Shaping a minibinder against the UPF0225 protein BIY45_12090

The surface this binder covers on BIY45_12090, a UPF0225 protein from Pseudomonadota, includes an exposed strand edge, a patch of aromatic side chains and the loops around them. The 63-residue minibinder starts with a short strand along that edge and its first helix across the patch.

Target sequence: MSPSDPCPCGLPHPYAACCGRFHAGEAAPDAEALMRSRYSAYVKQLPEYLLASWHPDTRPETLSLDEPAGQRTRWLGLTVHEHSKGDPDHAQVRFTARYRIGGGSAVKMQEHSRFVRLDGRWFYLDAFP

Starting binder sequence: QKEIDLEGFSFHMFPTMLKYRKKISENPGKKEKFLKELKEELKKLNPKVYKEIFEEHHLPILQ

Predicted structure:
């Protein structure tokens, strides 16, 4: 993983100066930054970061990003549509992520996500249905 | 030809999908059993997504 590569999250910055900071331990300053960093963690295959940034109440027990032969995930992009804040400790982000697995069709996933701040750090809570 | 829109599917469901991707990879002979289990688990998370994912759209993990 090269720190000078463009950040997968779509912002016009090198990874090391963008989501790489959060992957190295810096707290994301808001929910959008956290959400972008979580997308980048899927791209960079950082399951520990994904688990650590999941809210404790919704965090899965385990997460493996291992890819079976012939089923490699190719992430195609992230578009953030809206970042809404309720109170200082709650926020929402609406976005689209695109990907493809193996030789399969491109998949569009639209999500309206909730985020909660606990003790100064943002966590992914869940998505609206 | 066209991109698949997985309405109602979210990153919240991704650990469940990846769990079953691994199960199917390790035991391909039980693929249909694991797909049934996956459908039931995703239905608990969002009943709307069951129809979109399994009846009208291909799941990426299953291709």
């Amino acid at each position: 993983m090269s720190p000078s590569d463009p950040c997968p999250c779509g912002l016009p910055h090198p990874y090391a100066a963008c989501c790489g900071r959060f992957h190295a331990g810096e707290a994301a300053p808001d929910a959008e930054a956290l959400m972008r960093s979580r997308y980048s963690a899927y791209v960079k295959q950082l399951p520990e970061y994904l688990l650590a940034s999941w809210h404790p109440d919704t965090r899965p027990e385990t997460l493996s990003l291992d890819e079976p032969a012939g089923q490699r995930t190719r992430w195609l992009g992230l578009t953030v549509h809206e970042h809404s804040k309720g109170d200082p400790d709650h926020a929402q982000v609406r976005f689209t992520a695109r990907y493809r697995i193996g030789g399969g069709s491109a998949v569009k996933m639209q999500e309206h996500s909730r985020f909660v701040r606990l003790d100064g750090r943002w966590f992914y809570l869940d998505a609206f249905p | 030809q066209k991109e698949i829109d997985l309405e109602g599917f979210s990153f919240h469901m991704f650990p469940t999908m990846l769990k079953y991707r691994k199960k199917i990879s390790e035991n391909p002979g039980k693929k249909e059993k694991f797909l049934k289990e996956l459908k039931e688990e995703l239905k608990k998370l969002n009943p709307k997504v069951y129809k979109e994912i399994f009846e009208e759209h291909h799941l990426p993990i299953l291709q």

All structures and outcomes here are computed predictions, and none has been checked by experiment. Each step mutates the best design so far and is compared with it. Mutated positions always belong to the binder.

1. What do R21->D and N46->K do to the starting design? Predicted stability stays about the same, and neither is kept. Binder R21 rests against target P68, which aspartate only grazes, and position 46 loses its hold on target P129. The binder also shifts, trading some contacts for others, which may offset those losses.

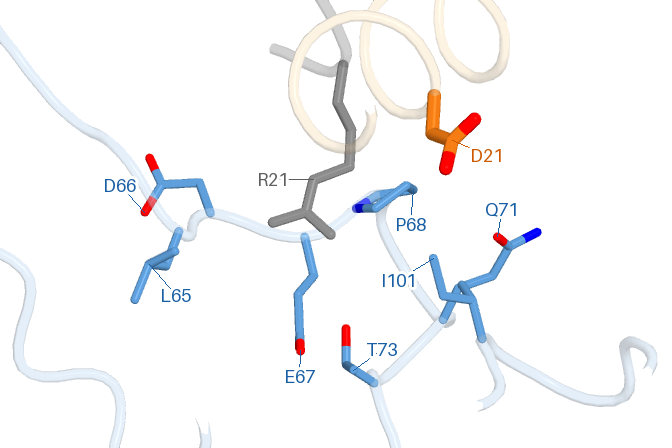
R21->D near target E67, P68 and Q71, with the old side chain in gray, the new one in orange and target residues in blue. In every panel, a dashed line is a polar contact in that particular model; the text follows the consensus of the predictions, so the two can differ.

2. How does the binder respond to F14->S and N46->M? The pair is predicted to destabilize the complex greatly and is dropped. Binder F14 lies against the target's Y42, W75 and Y99, while N46 touches target P129. The variant cannot be placed reliably, so its contacts are unknown. Replacing a large ring with a small polar group among aromatics is the likelier cause, though this step does not isolate it.

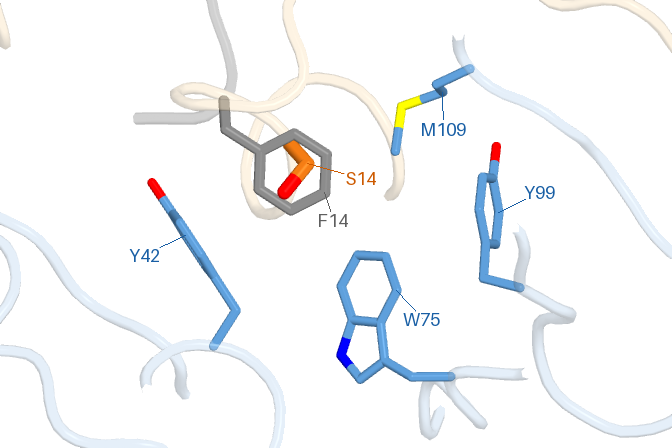
F14->S beside target Y42, W75, Y99 and M109.

3. What happens with L6->E, S10->R, H12->S and P15->M together? A large destabilization is predicted, so the starting design stays. The original residues span much of the site: binder L6 meets target V107, S10 meets target E111, H12 meets target Y124, and P15 meets target W54 and L63. With no trustworthy binding arrangement for the variant, the loss cannot be traced to any one mutation.

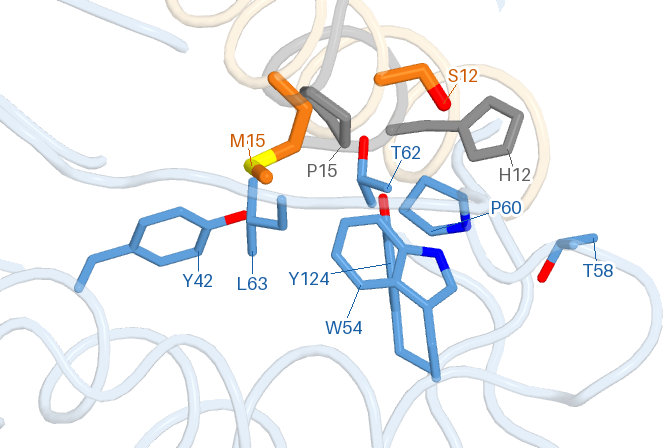
P15->M and H12->S, with the variant laid onto the earlier design's pose, near target W54, L63 and Y124.

4. What comes of F9->A and H12->R? They are predicted to stabilize the complex greatly, and both carry forward. Binder F9 leans on target M109, whereas alanine only brushes the surface nearby. At position 12, arginine keeps histidine's contact with target Y124 and exchanges target T58 and D126 for W54. Binder F11 also gains a backbone hydrogen bond to target Q110. The start of the helix may sit more comfortably, but neither mutation can take the credit alone.

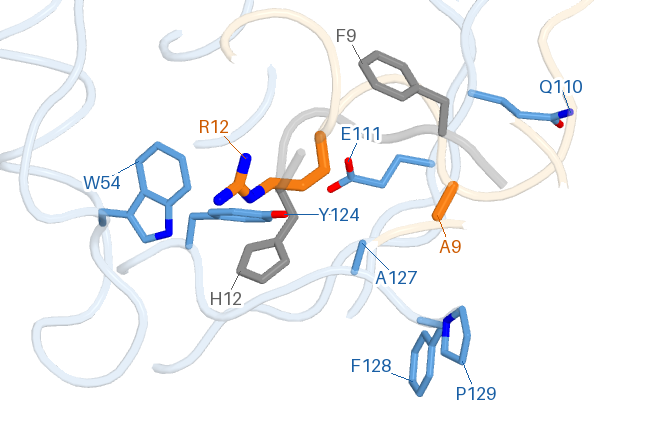
H12->R and F9->A among target W54, Q110, E111 and Y124.

5. What about A9->F with H58->L? The prediction is a less stable complex, so both are left behind. The restored ring meets target M109 again, while the backbone bond between binder F11 and target Q110 disappears. Position 58 has no lasting target contact before or after, which suggests that phenylalanine at 9 is the costlier change.

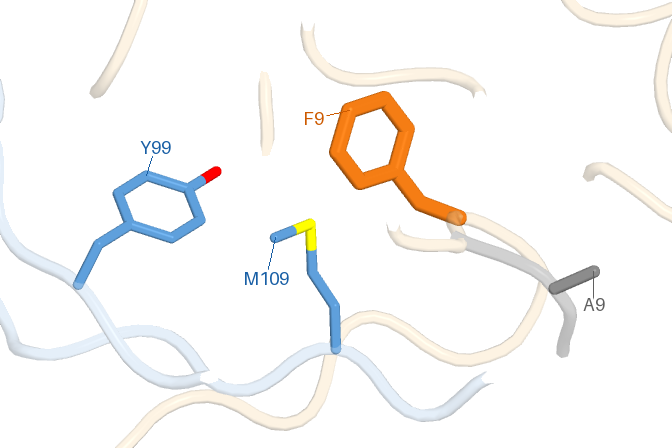
A9->F near target Y99 and M109, with the old binder laid onto the new pose.

6. What is the effect of F11->Y and M17->I? They are predicted to destabilize the complex sharply and are discarded. Binder F11 sits in a largely hydrophobic pocket lined by target Y39, Y42, W75, F95, A97 and M109. Tyrosine keeps these neighbors except Y39, and position 17 hardly reaches the target in either form. Burying a hydroxyl without a partner is expensive, which could explain the result, although isoleucine might also disturb the binder's helix.

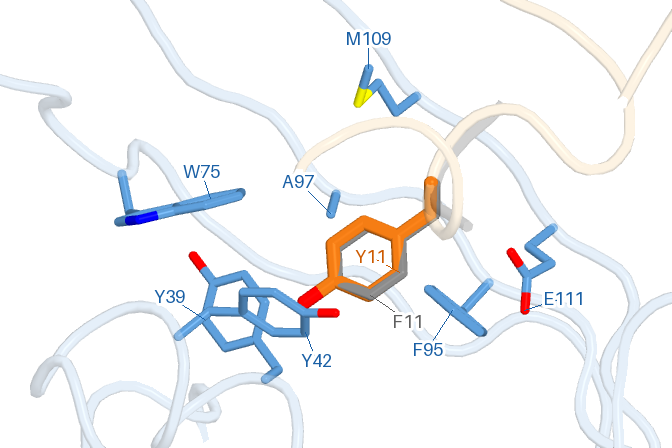
F11->Y among target Y39, Y42, W75 and F95.

7. How do A9->Y and R21->H fare? Predicted stability is essentially unchanged, and the step 4 design stays. Unlike alanine, tyrosine reaches target V107 and M109 and hydrogen bonds to target Y99. Histidine, like arginine, touches target P68 and I101 and bonds to target Q71. Binder L6, however, loses its backbone pairing with target K108, so gains and losses may cancel.

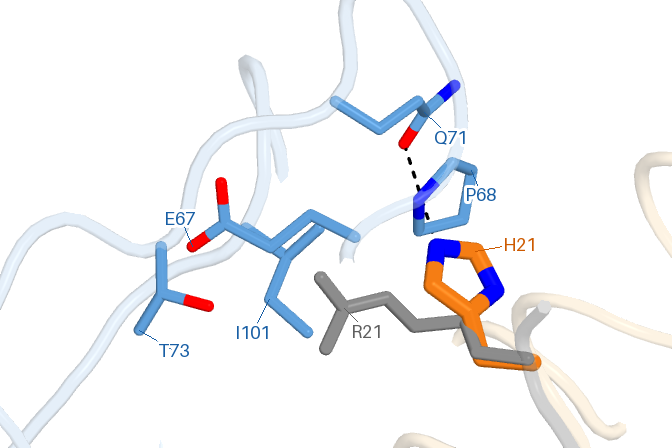
R21->H beside target P68, Q71 and I101.

8. What follows from R12->S and F14->Y? The pair is predicted to destabilize the complex and is not kept. Serine hydrogen bonds to target E111 but gives up arginine's contact with target W54 and Y124. Tyrosine retains the aromatic neighbors of binder F14, loses target M109 and bonds to target T73. The added polar contacts apparently do not repay the lost packing.

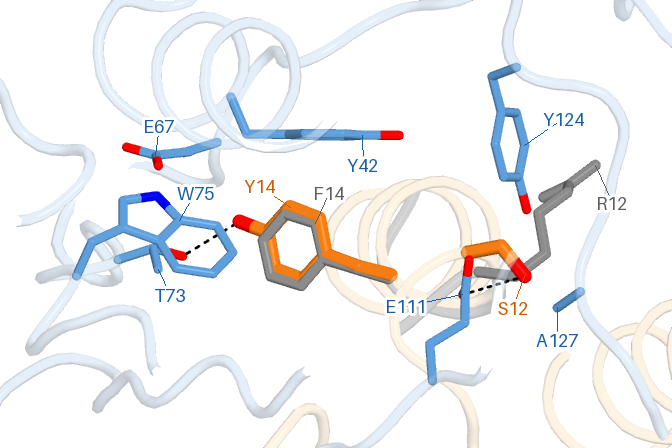
F14->Y and R12->S with target T73, W75, E111 and Y124.

9. Where do P15->D and E52->K lead? They are predicted to stabilize the complex, giving a new best design so far. Aspartate keeps proline's contacts with target Y42 and L63 and adds a hydrogen bond to that tyrosine. Binder D5, L6 and G8 gain hydrogen bonds to target Q110, although binder F11 and R12 lose backbone bonds. Position 52 makes no steady contact with the target, so D15 is the more plausible contributor, but an indirect effect of K52 remains possible.

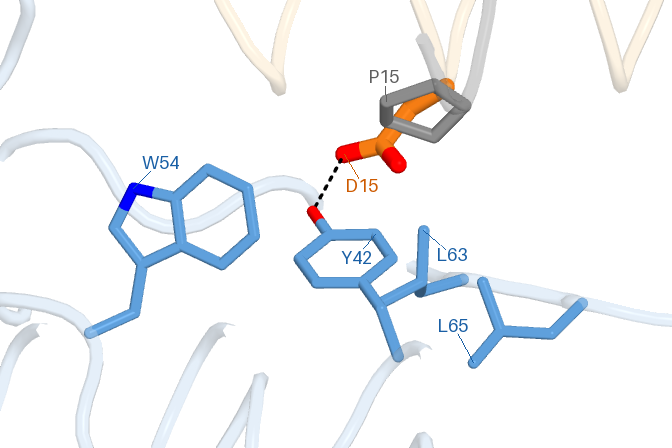
P15->D beside target Y42, W54, L63 and L65.

10. What do two arginines, E3->R and A9->R, bring? They bring a predicted destabilization, and both are dropped. Binder E3 forms a salt bridge with target R98 and lies against target K108, and arginine does neither. Binder I4 also loses its backbone pairing, perhaps because like charges push the strand's end away. At position 9, arginine adds target V107 and a hydrogen bond to target Y99, without rescuing the pair.

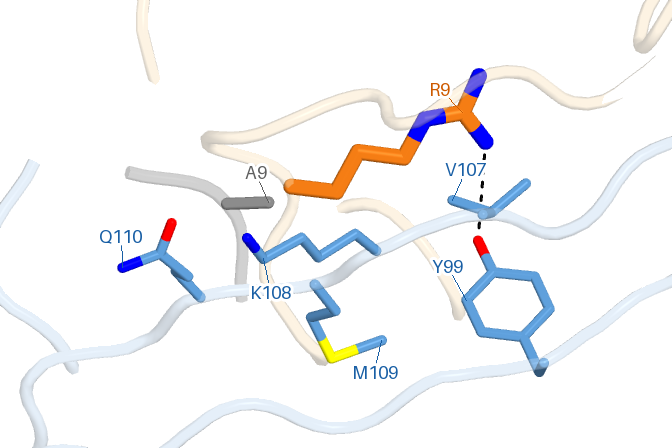
A9->R near target Y99, V107, M109 and Q110.

11. How does F14->Y behave alongside L18->I? The complex is predicted to be about as stable as before, so the step 9 design stays. Tyrosine again bonds to target T73 while keeping its aromatic neighbors, and isoleucine touches target L65 and E67 just as leucine does. This hints that R12->S caused the loss in step 8, though the surrounding design differs.

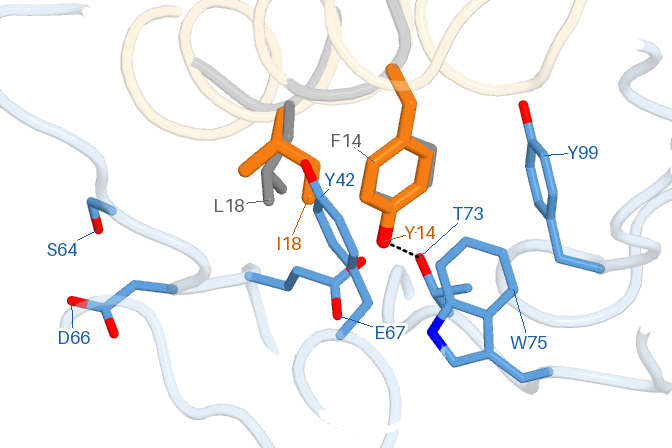
F14->Y and L18->I with target Y42, E67, T73 and W75.

12. What happens with D15->F and S25->Y? These are predicted to destabilize the complex and are set aside. Phenylalanine extends the contacts of position 15 to target W54 and L65 but cannot hydrogen bond to target Y42. Position 25 stays against target P68. The contacts do not clearly explain the loss, though two bulky rings may be hard to accommodate.

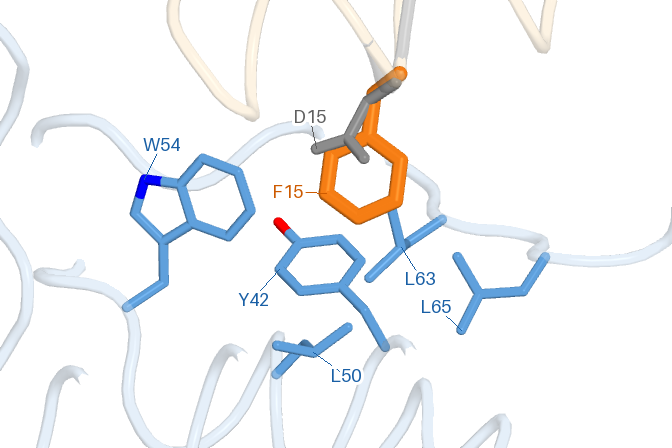
D15->F among target Y42, W54, L63 and L65.

13. What results from R12->P, R21->M, K33->E and L59->P? The set is predicted to stabilize the complex, and all four carry forward. Binder P12 touches target Y124 as well as W54, and proline often suits a helix's first turn. Methionine keeps target P68 and I101 and lies against target Q71 in place of arginine's hydrogen bond. Positions 33 and 59 have little or no target contact, but binder H58 now nestles against target Y99 and I101 and bonds to the tyrosine, possibly because P59 reshapes its loop. The individual contributions cannot be separated.

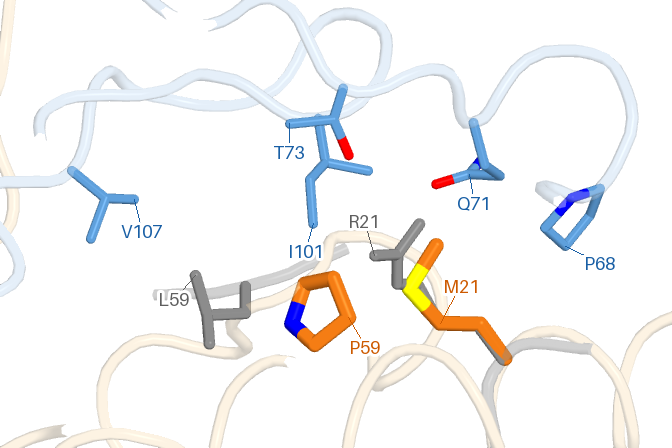
R21->M and L59->P near target P68, Q71, I101 and V107.

14. How do K2->N and E3->L play out? They leave predicted stability about level and are not adopted. Position 2 only skims target S105 and A106 either way. Leucine loses the salt bridge to target R98 but lies along target A106, V107 and K108. That bridge therefore looks replaceable, and its loss alone probably does not explain step 10.

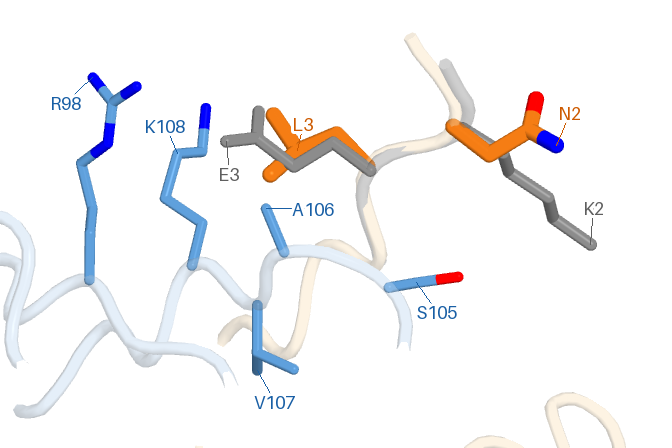
E3->L and K2->N beside target R98, A106, V107 and K108.

15. What about D15->V, M21->R, H58->L and P60->H? No clear change in stability is predicted, and the step 13 design stays. Valine keeps target Y42 and L63 without aspartate's hydrogen bond, while arginine bonds to target Q71. Positions 58 and 60 let go of the target, but binder H57 takes over the bond to target Y99. The loop seems able to compensate, and the hydrogen bond at position 15 appears dispensable in this setting.

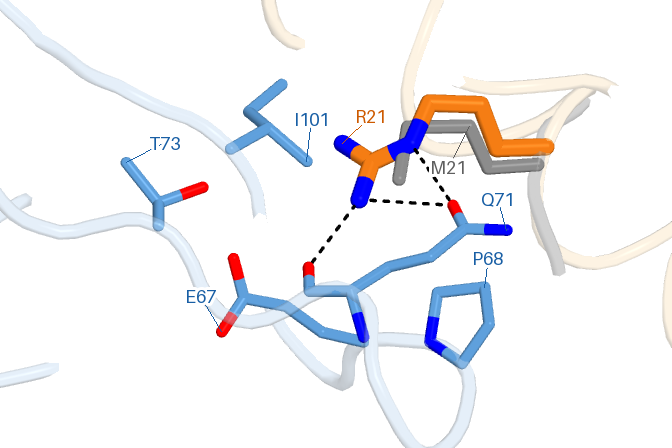
M21->R with target E67, P68, Q71 and I101.

16. What does M21->R do when paired with S10->T? This combination is predicted to destabilize the complex and is dropped. Arginine again bonds to the backbone of target Q71, and threonine adds target A127 to serine's contact with target E111. Binder L6 and A9, however, lose their backbone bonds to target Q110. Since arginine is tolerated in step 15, the branched threonine may be straining the loop, though the accompanying mutations differ.

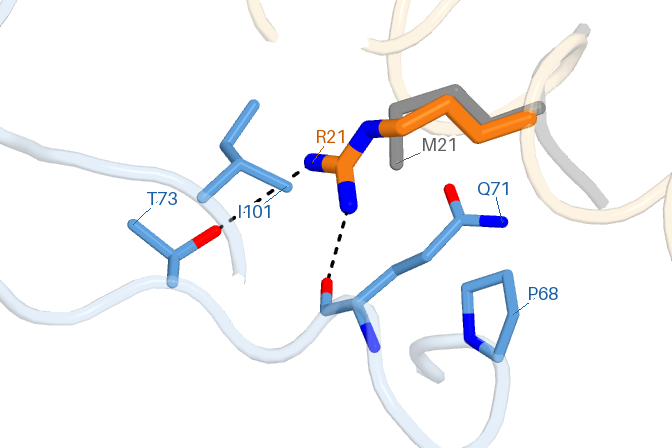
M21->R near target P68, Q71, T73 and I101.

17. What comes of K2->H and A9->Y? Predicted stability is much the same, so neither is kept. Position 2 remains on the fringe of the interface. Tyrosine only grazes target M109 and lacks alanine's backbone bond to target Q110, while binder D5 loses its salt bridge to target K108. New contacts from binder I61 to target P68 and Q71 may make up the difference.

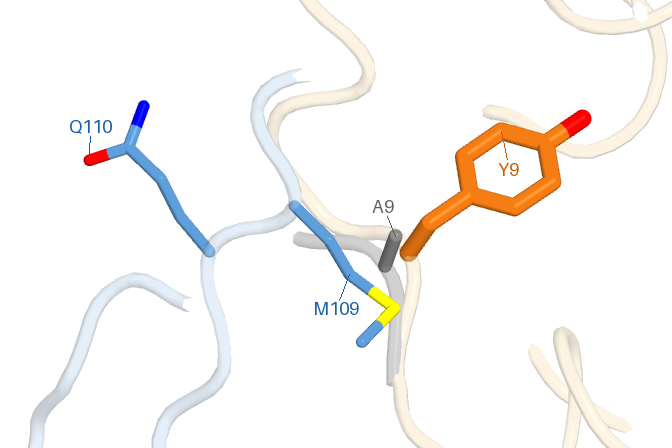
A9->Y beside target M109 and Q110.

The best design overall comes from step 13 and is predicted to form a far more stable complex than the starting binder. It carries F9->A, H12->P, P15->D, R21->M, K33->E, E52->K and L59->P.

Final binder sequence: QKEIDLEGASFPMFDTMLKYMKKISENPGKKEEFLKELKEELKKLNPKVYKKIFEEHHPPILQ

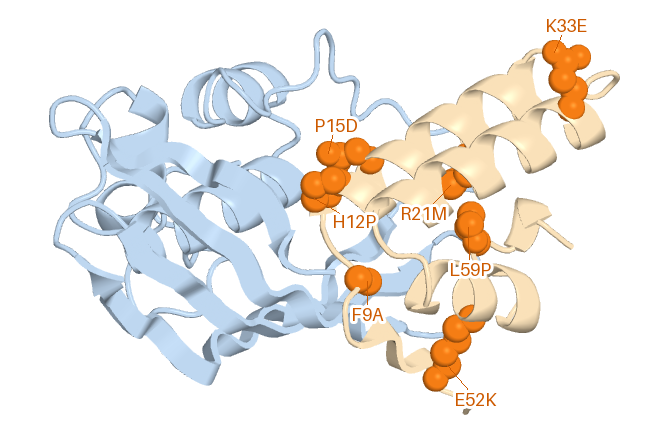
The whole final complex, with the target in pale blue, the binder in pale orange and side chains that differ from the start as orange spheres.

For this target, the predictions favor aromatic anchors beside a well-paired backbone. Binder F11 fills the pocket around target W75 and F95, and binder position 14 takes phenylalanine or tyrosine against target Y42, W75 and Y99. Binder I4, L6, G8 and A9 bond through their backbones to the target's edge from A106 to Q110.

Around that core, they favor proline or arginine at binder position 12 against target W54, and a compact residue such as aspartate at 15 beside target Y42. Alanine suits position 9, with tyrosine tolerated. Position 21 accepts several side chains near target P68, and a histidine in the binder's tail can reach target Y99.

The changes to avoid, each seen only alongside other mutations, are above all tyrosine at binder position 11 and serine at 14. The predictions also disfavor designs with arginine at 3, phenylalanine or arginine at 9, threonine at 10, serine at 12 or phenylalanine at 15.